Substitutions in a minibinder against a Neisseria adhesin

Target, an adhesin from Neisseria: MIAACATHIPASGFYADESYAKRSEGYDWVGIDIAQIDREHYRVTVNSRSDTNRPTCSGNFTARVVGRDTLQVDSEQGPFQLVFGKDSLTIDSEEDDRILYYFCRGGASLIGEYHKFR

Starting binder: GPPPGSLSAAELRQELMRELMRQRLRQFRQQNPPTPAAEAEMRRRSMRKAADRKDDDDDPPDARSFKQFVKDFQQEQQQQ

Here is the predicted structure of the unmutated complex.
Amino acid sequence: MIAACATHIPASGFYADESYAKRSEGYDWVGIDIAQIDREHYRVTVNSRSDTNRPTCSGNFTARVVGRDTLQVDSEQGPFQLVFGKDSLTIDSEEDDRILYYFCRGGASLIGEYHKFR
Amino acid sequence: GPPPGSLSAAELRQELMRELMRQRLRQFRQQNPPTPAAEAEMRRRSMRKAADRKDDDDDPPDARSFKQFVKDFQQEQQQQ
Repeated sequence: MIAACATHIPASGFYADESYAKRSEGYDWVGIDIAQIDREHYRVTVNSRSDTNRPTCSGNFTARVVGRDTLQVDSEQGPFQLVFGKDSLTIDSEEDDRILYYFCRGGASLIGEYHKFR
Repeated sequence: GPPPGSLSAAELRQELMRELMRQRLRQFRQQNPPTPAAEAEMRRRSMRKAADRKDDDDDPPDARSFKQFVKDFQQEQQQQ
């Protein structure tokens, strides 16, 4: 029998960059919603401020569990990873960080650390 | 038994196009690897007000080149 592999990825959550706390002051922010679909898959949704016609970042992905603390999105532009810590996640791409600019505009990207708010 | 969740012809073509895109992007990366300095620049995160963001001109040069490559490839596929 295969031993159960425990994960450290919450079943749901909302994580945001440091600008989120200052969103009422007009700072641009990016947020990441996760919601577990099944044992091995998560919905990952990228949110940003939406008070303009052009959101800074956007995206809606199905990610797979590839490690105890890691989700991978196999986007058409290439793969990227969400790595979970205690109350945070970090997004980068082992293959090419330029992938993470594709989903954003105006010099923004998905690269970096996001802190849990929910 | 009933067939497994098979893909339609249109769905199969879409999957093949996605695989072609990934292949071409991998080739682009091999021919245009990011330098350590460019990777460091791309990892910097700074707080900016939304009103201060300019459109695509504010992207780092390597990211801008990558985005343009993706747009060009997508346009080629739609014109064929």

All structures and effects on binding described here were computed by prediction, and none was measured.

Design 1 introduced M21F/Q74R into the binder and ranked higher than the starting sequence. In helix 1, M21 had only grazed target E76, whereas F21 lay against both E76 and Q77. In helix 3, R74 kept the hydrogen bond that Q74 had made to target Y102. Binder D62 also gained contact with target R98, while binder R18 lost its contact with E76. The broad phenyl ring may have covered the target's side chains better, though neither substitution was tested alone. This design became the parent sequence.

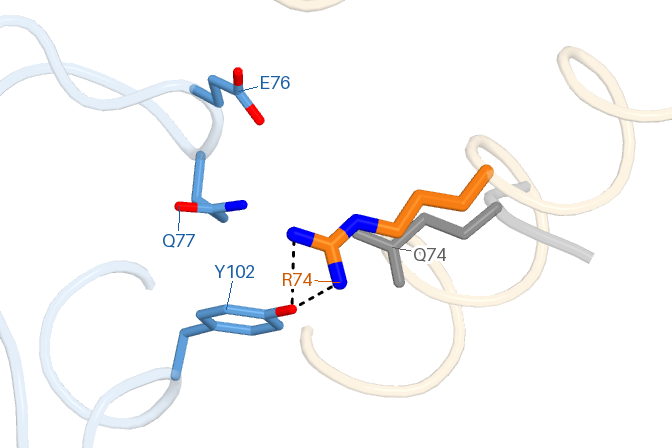
Q74R with target E76, Q77 and Y102; in the close-ups, old side chains are gray, new ones orange and target residues blue. Here and below, any dashes link polar atoms that lie close in one sampled model; the text goes by what most predictions agree on, which may be fewer bonds.

Design 2, F21A/P60E/R74H, ranked far lower than the parent and could not be placed reliably on the target. Alanine removed the ring that had covered target E76 and Q77, glutamate replaced a rigid loop proline resting on target Y101, and histidine shortened the side chain reaching Y102. Any of these could have been responsible.

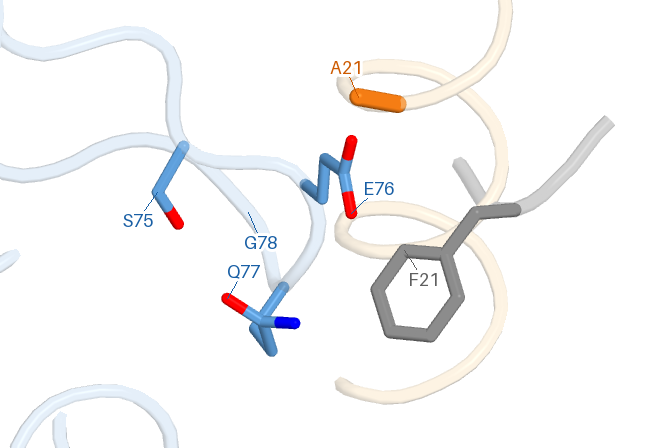
F21A laid onto the parent's pose, with target S75, E76, Q77 and G78.

With S46T/D59E/D62E, design 3 increased predicted affinity. Neither serine nor threonine at loop position 46 touched the target consistently. D59 had hydrogen-bonded to the backbone of target G107, while E59 only brushed G106 and G107. In helix 3, E62 stayed against target R98, a suitable neighbor for an acid, and binder F28 now met R98 too. Better enclosure of that arginine may have helped, but the contacts did not clearly explain the gain. All three substitutions entered the parent sequence.

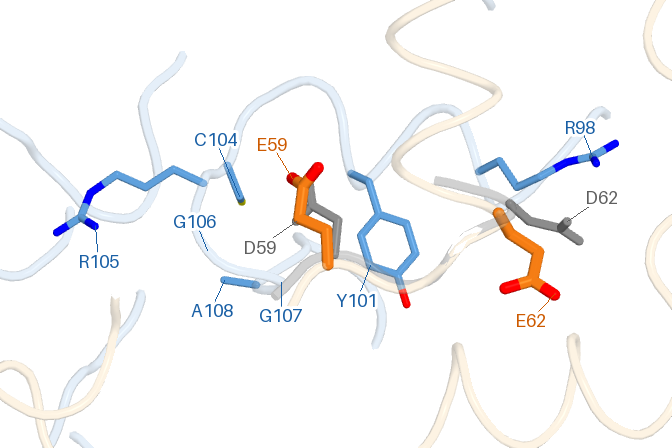
D59E and D62E with target R98, Y101 and the C104 to A108 loop.

Predicted affinity fell sharply in design 4, R22V/R43E/R74N, which had no dependable binding pose. In the parent, R22 of helix 1 formed a salt bridge with target D74 and leaned on P79, and R43 of helix 2 paired with target D92 and D97. Valine could form no salt bridge, and glutamate would be expected to repel those aspartates. Asparagine may also have been too short to reach target Y102.

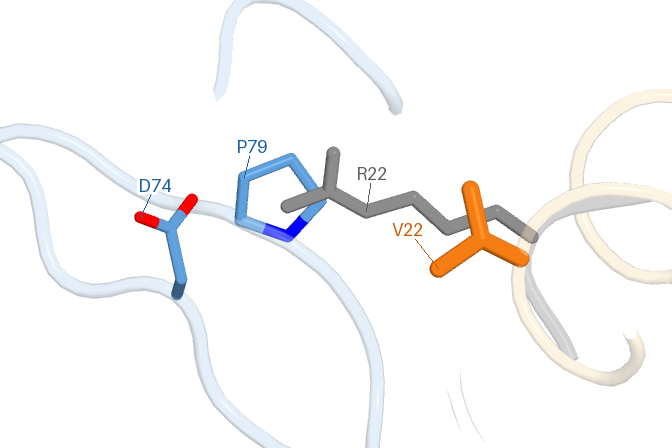
R22V superimposed on the parent's pose, near target D74 and P79.

Design 5 carried F21V/K67A and ranked much lower, with its position on the target left uncertain. K67, in helix 3, had laid its long chain along target Y101 and Y102 and hydrogen-bonded to the backbone of Y101 and C104. Alanine had neither the reach nor the amino group for this, and valine offered target E76 and Q77 much less surface than F21 had.

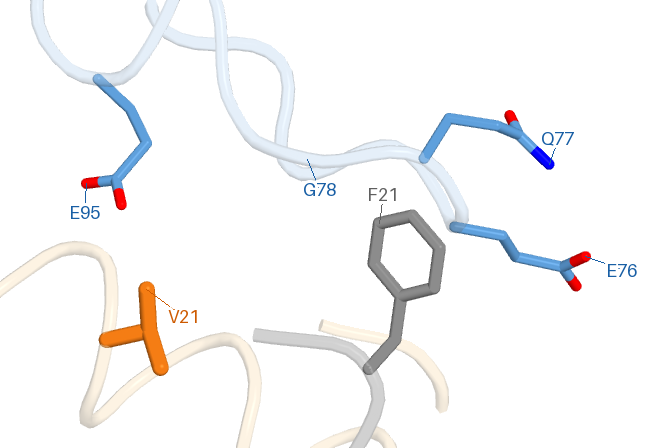
F21V placed on the parent's pose, with target E76, Q77, G78 and E95.

L25V/A50V, in design 6, caused a large decrease in predicted affinity. Position 25 in helix 1 moved from target E95 to Q77. In the loop, A50 had made a backbone-to-backbone hydrogen bond with target G26 and rested on D28, but V50 only skimmed Y27. Binder F28 lost target R98, and binder R29 lost its bonds to E95 and D96. A branched side chain may have been too bulky for the close backbone approach at position 50.

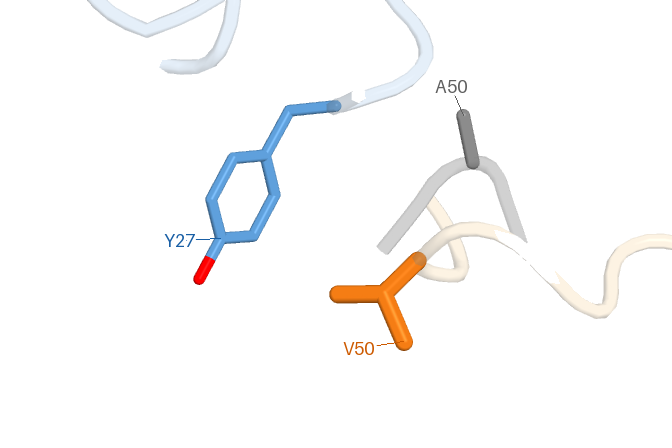
A50V near target Y27, with the old binder laid onto the new pose.

Design 7, D55L/E59S, ranked well below the parent, and no trustworthy complex emerged. Both substitutions removed negative charge from the binder's long loop. D55 had formed a salt bridge with target R54, which leucine could not replace, while E59 had been only lightly in touch with target G106 and G107. The lost charge pair was a plausible cause, though it was not isolated.

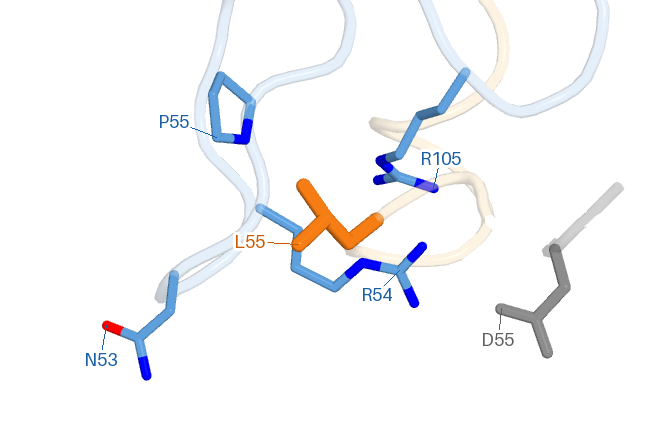
D55L laid onto the parent's pose, with target N53, R54, P55 and R105.

For design 8, K54R/E59Y, predicted affinity decreased greatly. Position 54 remained at the fringe of target G106. Y59 engaged much more than glutamate had, lying against target Y101, R105, G106 and G107 and hydrogen-bonding to the backbone of C104 and G106. The backbone of binder M42 also bonded to Y101. However, binder R22, L25 and F28 lost their contacts with target P79, E95 and R98, respectively. The local gain may have come at the expense of how helix 1 sat.

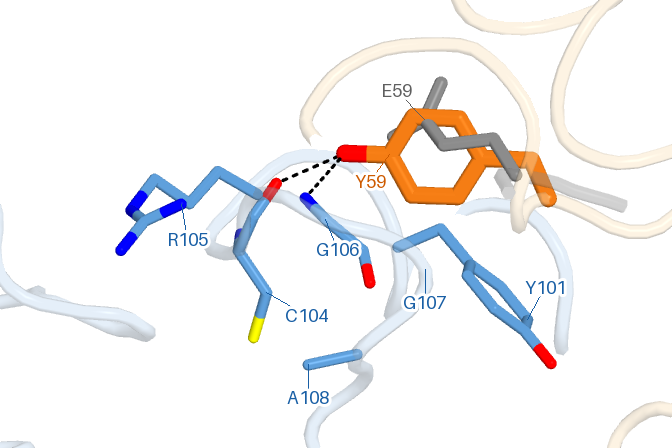
E59Y with target Y101 and the loop from C104 to A108.

Design 9 combined R45A/R48H and ranked far lower, without a well-defined pose. R45, in the loop, had formed a salt bridge with target D17 and a hydrogen bond to the backbone of I111, both beyond alanine. R48 had bonded to target D28 through the two backbones, which histidine could in principle preserve. That made R45A the likelier cause, although the pair was not separated.

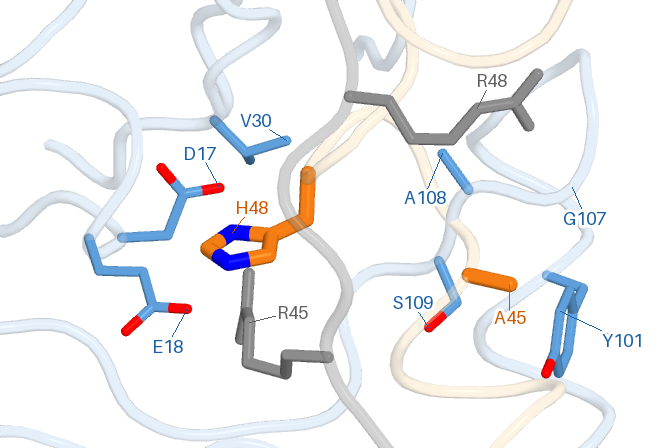
R45A and R48H on the parent's pose, with target D17, E18, V30, Y101 and G107 to S109.

A steep drop in predicted affinity followed F21L/D55Y/E59M in design 10, whose placement was unreliable. Leucine kept position 21 hydrophobic but lacked the flat ring that had met target E76 and Q77. Tyrosine gave up the salt bridge to target R54, and methionine removed the acid near G106 and G107. As in design 7, the loop lost negative charge beside a basic part of the target.

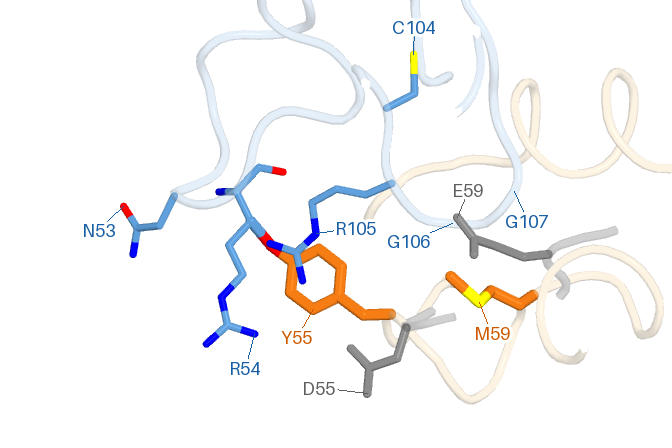
D55Y and E59M with target N53, R54 and C104 to G107.

Design 11, L25F/R53N, fell far down the ranking and gave no credible pose. Loop residue R53 had formed a salt bridge with target D28, hydrogen-bonded to the G106 backbone and lain against T56 and A108. Short, neutral asparagine was unlikely to span these partners. Phenylalanine also added bulk where L25 had fitted against target E95.

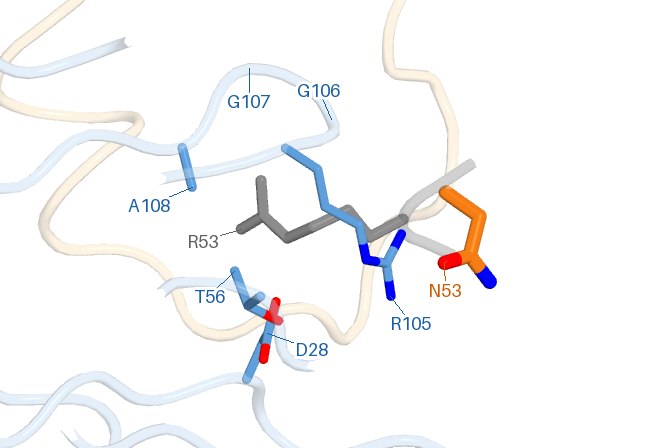
R53N superimposed on the parent's pose, with target D28, T56 and R105 to A108.

In design 12, P34Q/M42P/R74Q lowered predicted affinity substantially. Loop residue Q34 kept proline's contact with target R98, added D96 and hydrogen-bonded to D97, and Q74 still bonded to target Y102. M42 had rested on target R98 and Y101, but P42 made no lasting contact and may have distorted helix 2. Binder R45 gained contacts with target D17, V30 and Y114, while helix 1 lost the same contacts as in design 8. Once more, new interactions did not make up for the accompanying changes.

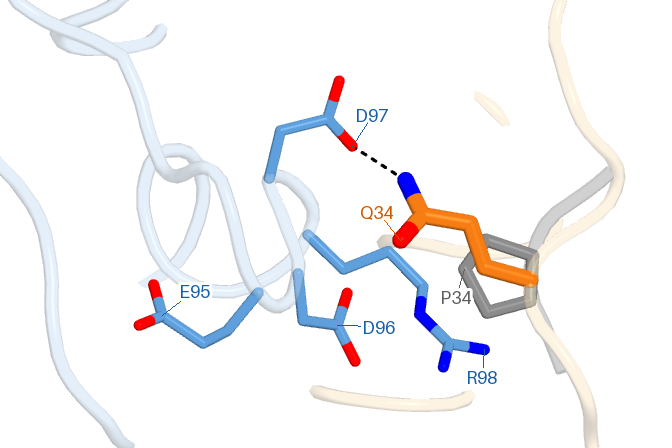
P34Q with target E95, D96, D97 and R98, the old binder laid onto the new pose.

Design 13 introduced R26H/R29H in helix 1, and predicted affinity increased. Position 26 stayed marginal to target E95. R29 had contacted target E95 and formed a salt bridge with D96, but it had also held a positive charge close to target R98. H29 made a hydrogen bond to D96 instead, and binder F66 gained contact with target Y102. Relief of repulsion by a mostly neutral histidine may have outweighed the lost salt bridge, though H26 could have contributed. Both substitutions were carried into the parent sequence.

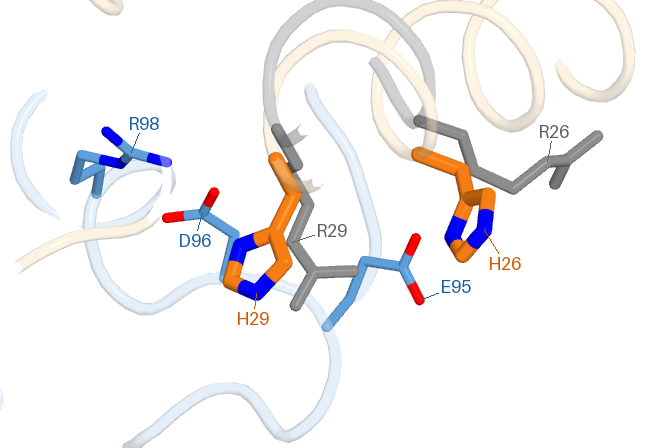
R29H and R26H with target E95, D96 and R98.

Design 14, P34R/R43E, ranked much lower than this new parent and did not settle into a reliable pose. Arginine replaced a proline that had rested against target R98, and glutamate replaced the salt-bridge partner of target D97. Each would be expected to bring like charges together.

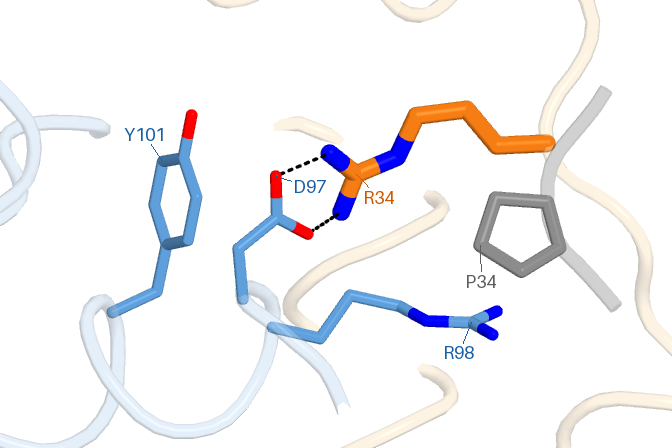
P34R with target D97, R98 and Y101.

Predicted affinity decreased markedly with F21Y/K49P in design 15. Y21 stayed against target Q77 and hydrogen-bonded to its backbone, but left E76. K49 had lain along target G26 and Y27, whereas P49 made only glancing contact with G26 to D28. The backbone of binder M42 gained a bond to target Y101, but binder L25 lost target E95 and I99, and binder E59 lost G106. Proline may have constrained a loop that needed to follow the target's backbone, or the added hydroxyl may have shifted helix 1.

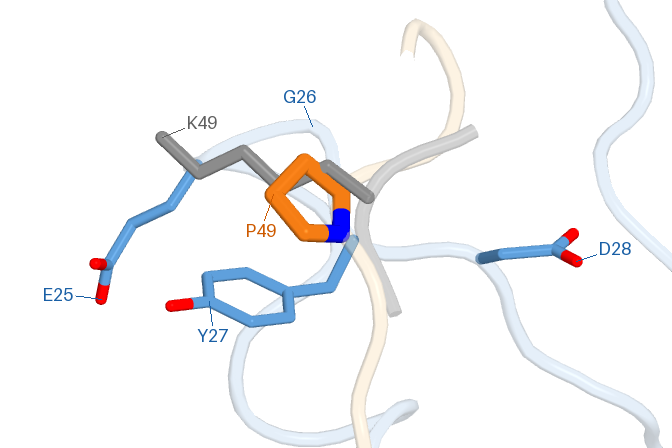
K49P with target E25, G26, Y27 and D28.

Design 16, L25Y/F28Y/V70L, ranked far below the parent. Y25 exchanged leucine's contacts with target E95 and I99 for contact and a hydrogen bond with D96, while binder H29 lost its own bond to D96. Y28 largely withdrew from target R98, and L70 in helix 3 kept valine's partners, target Q77 and Y102. Binder F21 lost E76 and binder E59 lost G106, although the M42 backbone bonded to Y101. The larger side chains may have crowded a closely fitted surface.

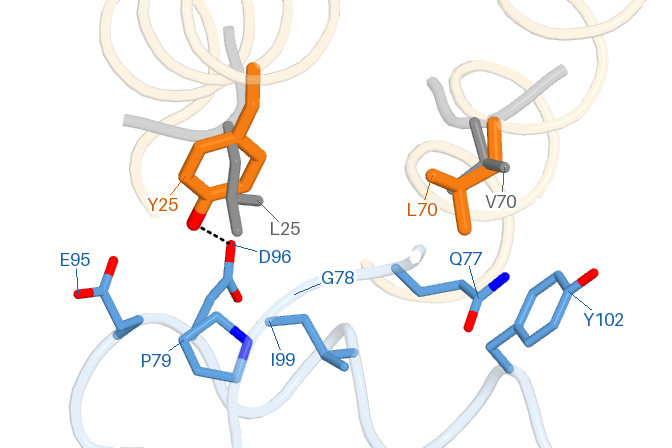
L25Y and V70L with target Q77 to P79, E95, D96, I99 and Y102.

R18E/E62L/A63F gave design 17 a much lower predicted affinity and an unresolved binding position. R18 had hardly reached target D74, but glutamate would put a like charge near it. In helix 3, leucine removed the acid beside target R98, and phenylalanine may not have fitted where the small A63 had met target Y101.

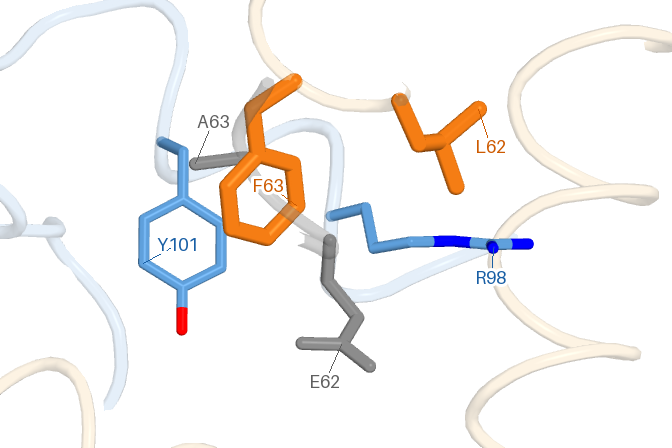
A63F and E62L laid onto the parent's pose, with target R98 and Y101.

Design 18 carried F28R/R53Y/D58H and ranked far lower, with no pose that could be trusted. Arginine replaced the ring lying against target R98 with a potentially repulsive charge. Tyrosine, like asparagine earlier, could not reproduce the R53 salt bridge to target D28. D58 had only skirted target G106 and G107, so its contacts offered little explanation.

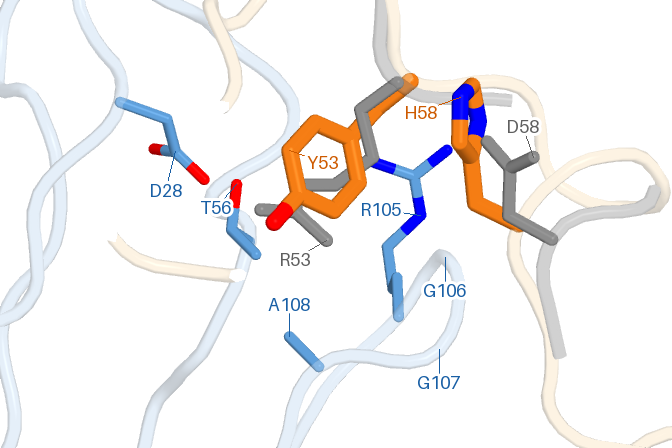
R53Y and D58H with target D28, T56 and R105 to A108.

In design 19, M42I/E59D/K67E sharply reduced predicted affinity and left the complex poorly defined. Branched isoleucine may have fitted target R98 and Y101 less well than flexible methionine. Glutamate lacked the amino group with which K67 had bonded to the backbone carbonyl of target C104. E59D shortened the side chain touching target G106, but aspartate had been compatible with a defined pose in the starting binder, making it a less likely cause.

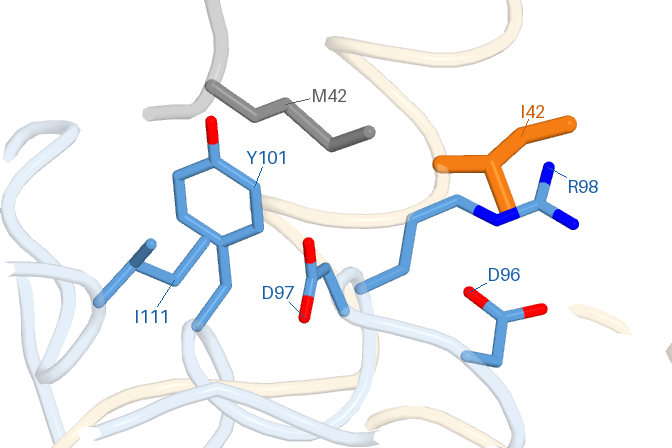
M42I placed on the parent's pose, with target D96, D97, R98, Y101 and I111.

The best binder overall was design 13, which ranked far higher than the start and had a confidently predicted interface. It carried M21F/R26H/R29H/S46T/D59E/D62E/Q74R.

Final binder: GPPPGSLSAAELRQELMRELFRQRLHQFHQQNPPTPAAEAEMRRRTMRKAADRKDDDDEPPEARSFKQFVKDFRQEQQQQ

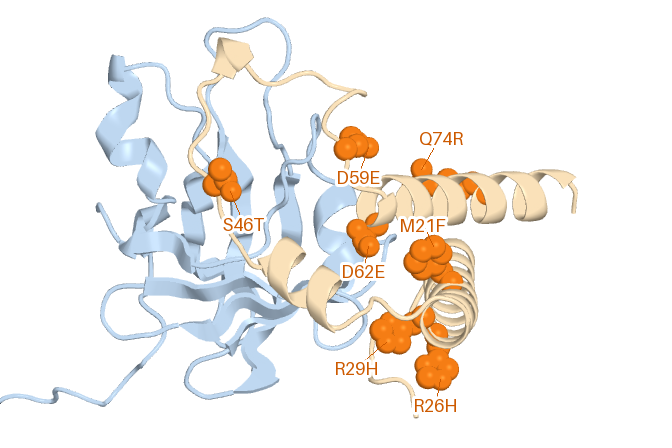
The final complex, with the target pale blue, the binder pale orange and side chains that differ from the start as orange spheres.

Because substitutions were always made together, the preferences at single positions remained inferences. The predictions favored a binder that covered target R98, I99, Y101 and Y102 with mostly nonpolar side chains: L25, F28, P34, M42, P60, a small A63, F66 and V70. Phenylalanine was favored at position 21, against target E76 and Q77. Near target R98, the preferred polar residues were an acid at 62 and a mostly neutral hydrogen-bonding residue at 29.

Around this surface, the predictions favored complementary charges, with binder R22, R43, R45 and R53 facing target D74, D97, D17 and D28, respectively, and binder D55 facing target R54 and R105. Long polar side chains suited positions 67 and 74, reaching the target's C104 backbone and Y102. The loop from M47 to A50 followed target G26 to D28, with M47 also covering target E18, S19 and K22, backbone hydrogen bonds from R48 and A50, and a small side chain at 50.

The predictions disfavored designs that removed or reversed those charge pairs, put positive charge beside target R98, introduced proline at 42 or 49, or changed the size of closely fitted residues such as F21, L25 and A63. Extra local contacts were not favored when helix 1 lost contacts in the same design.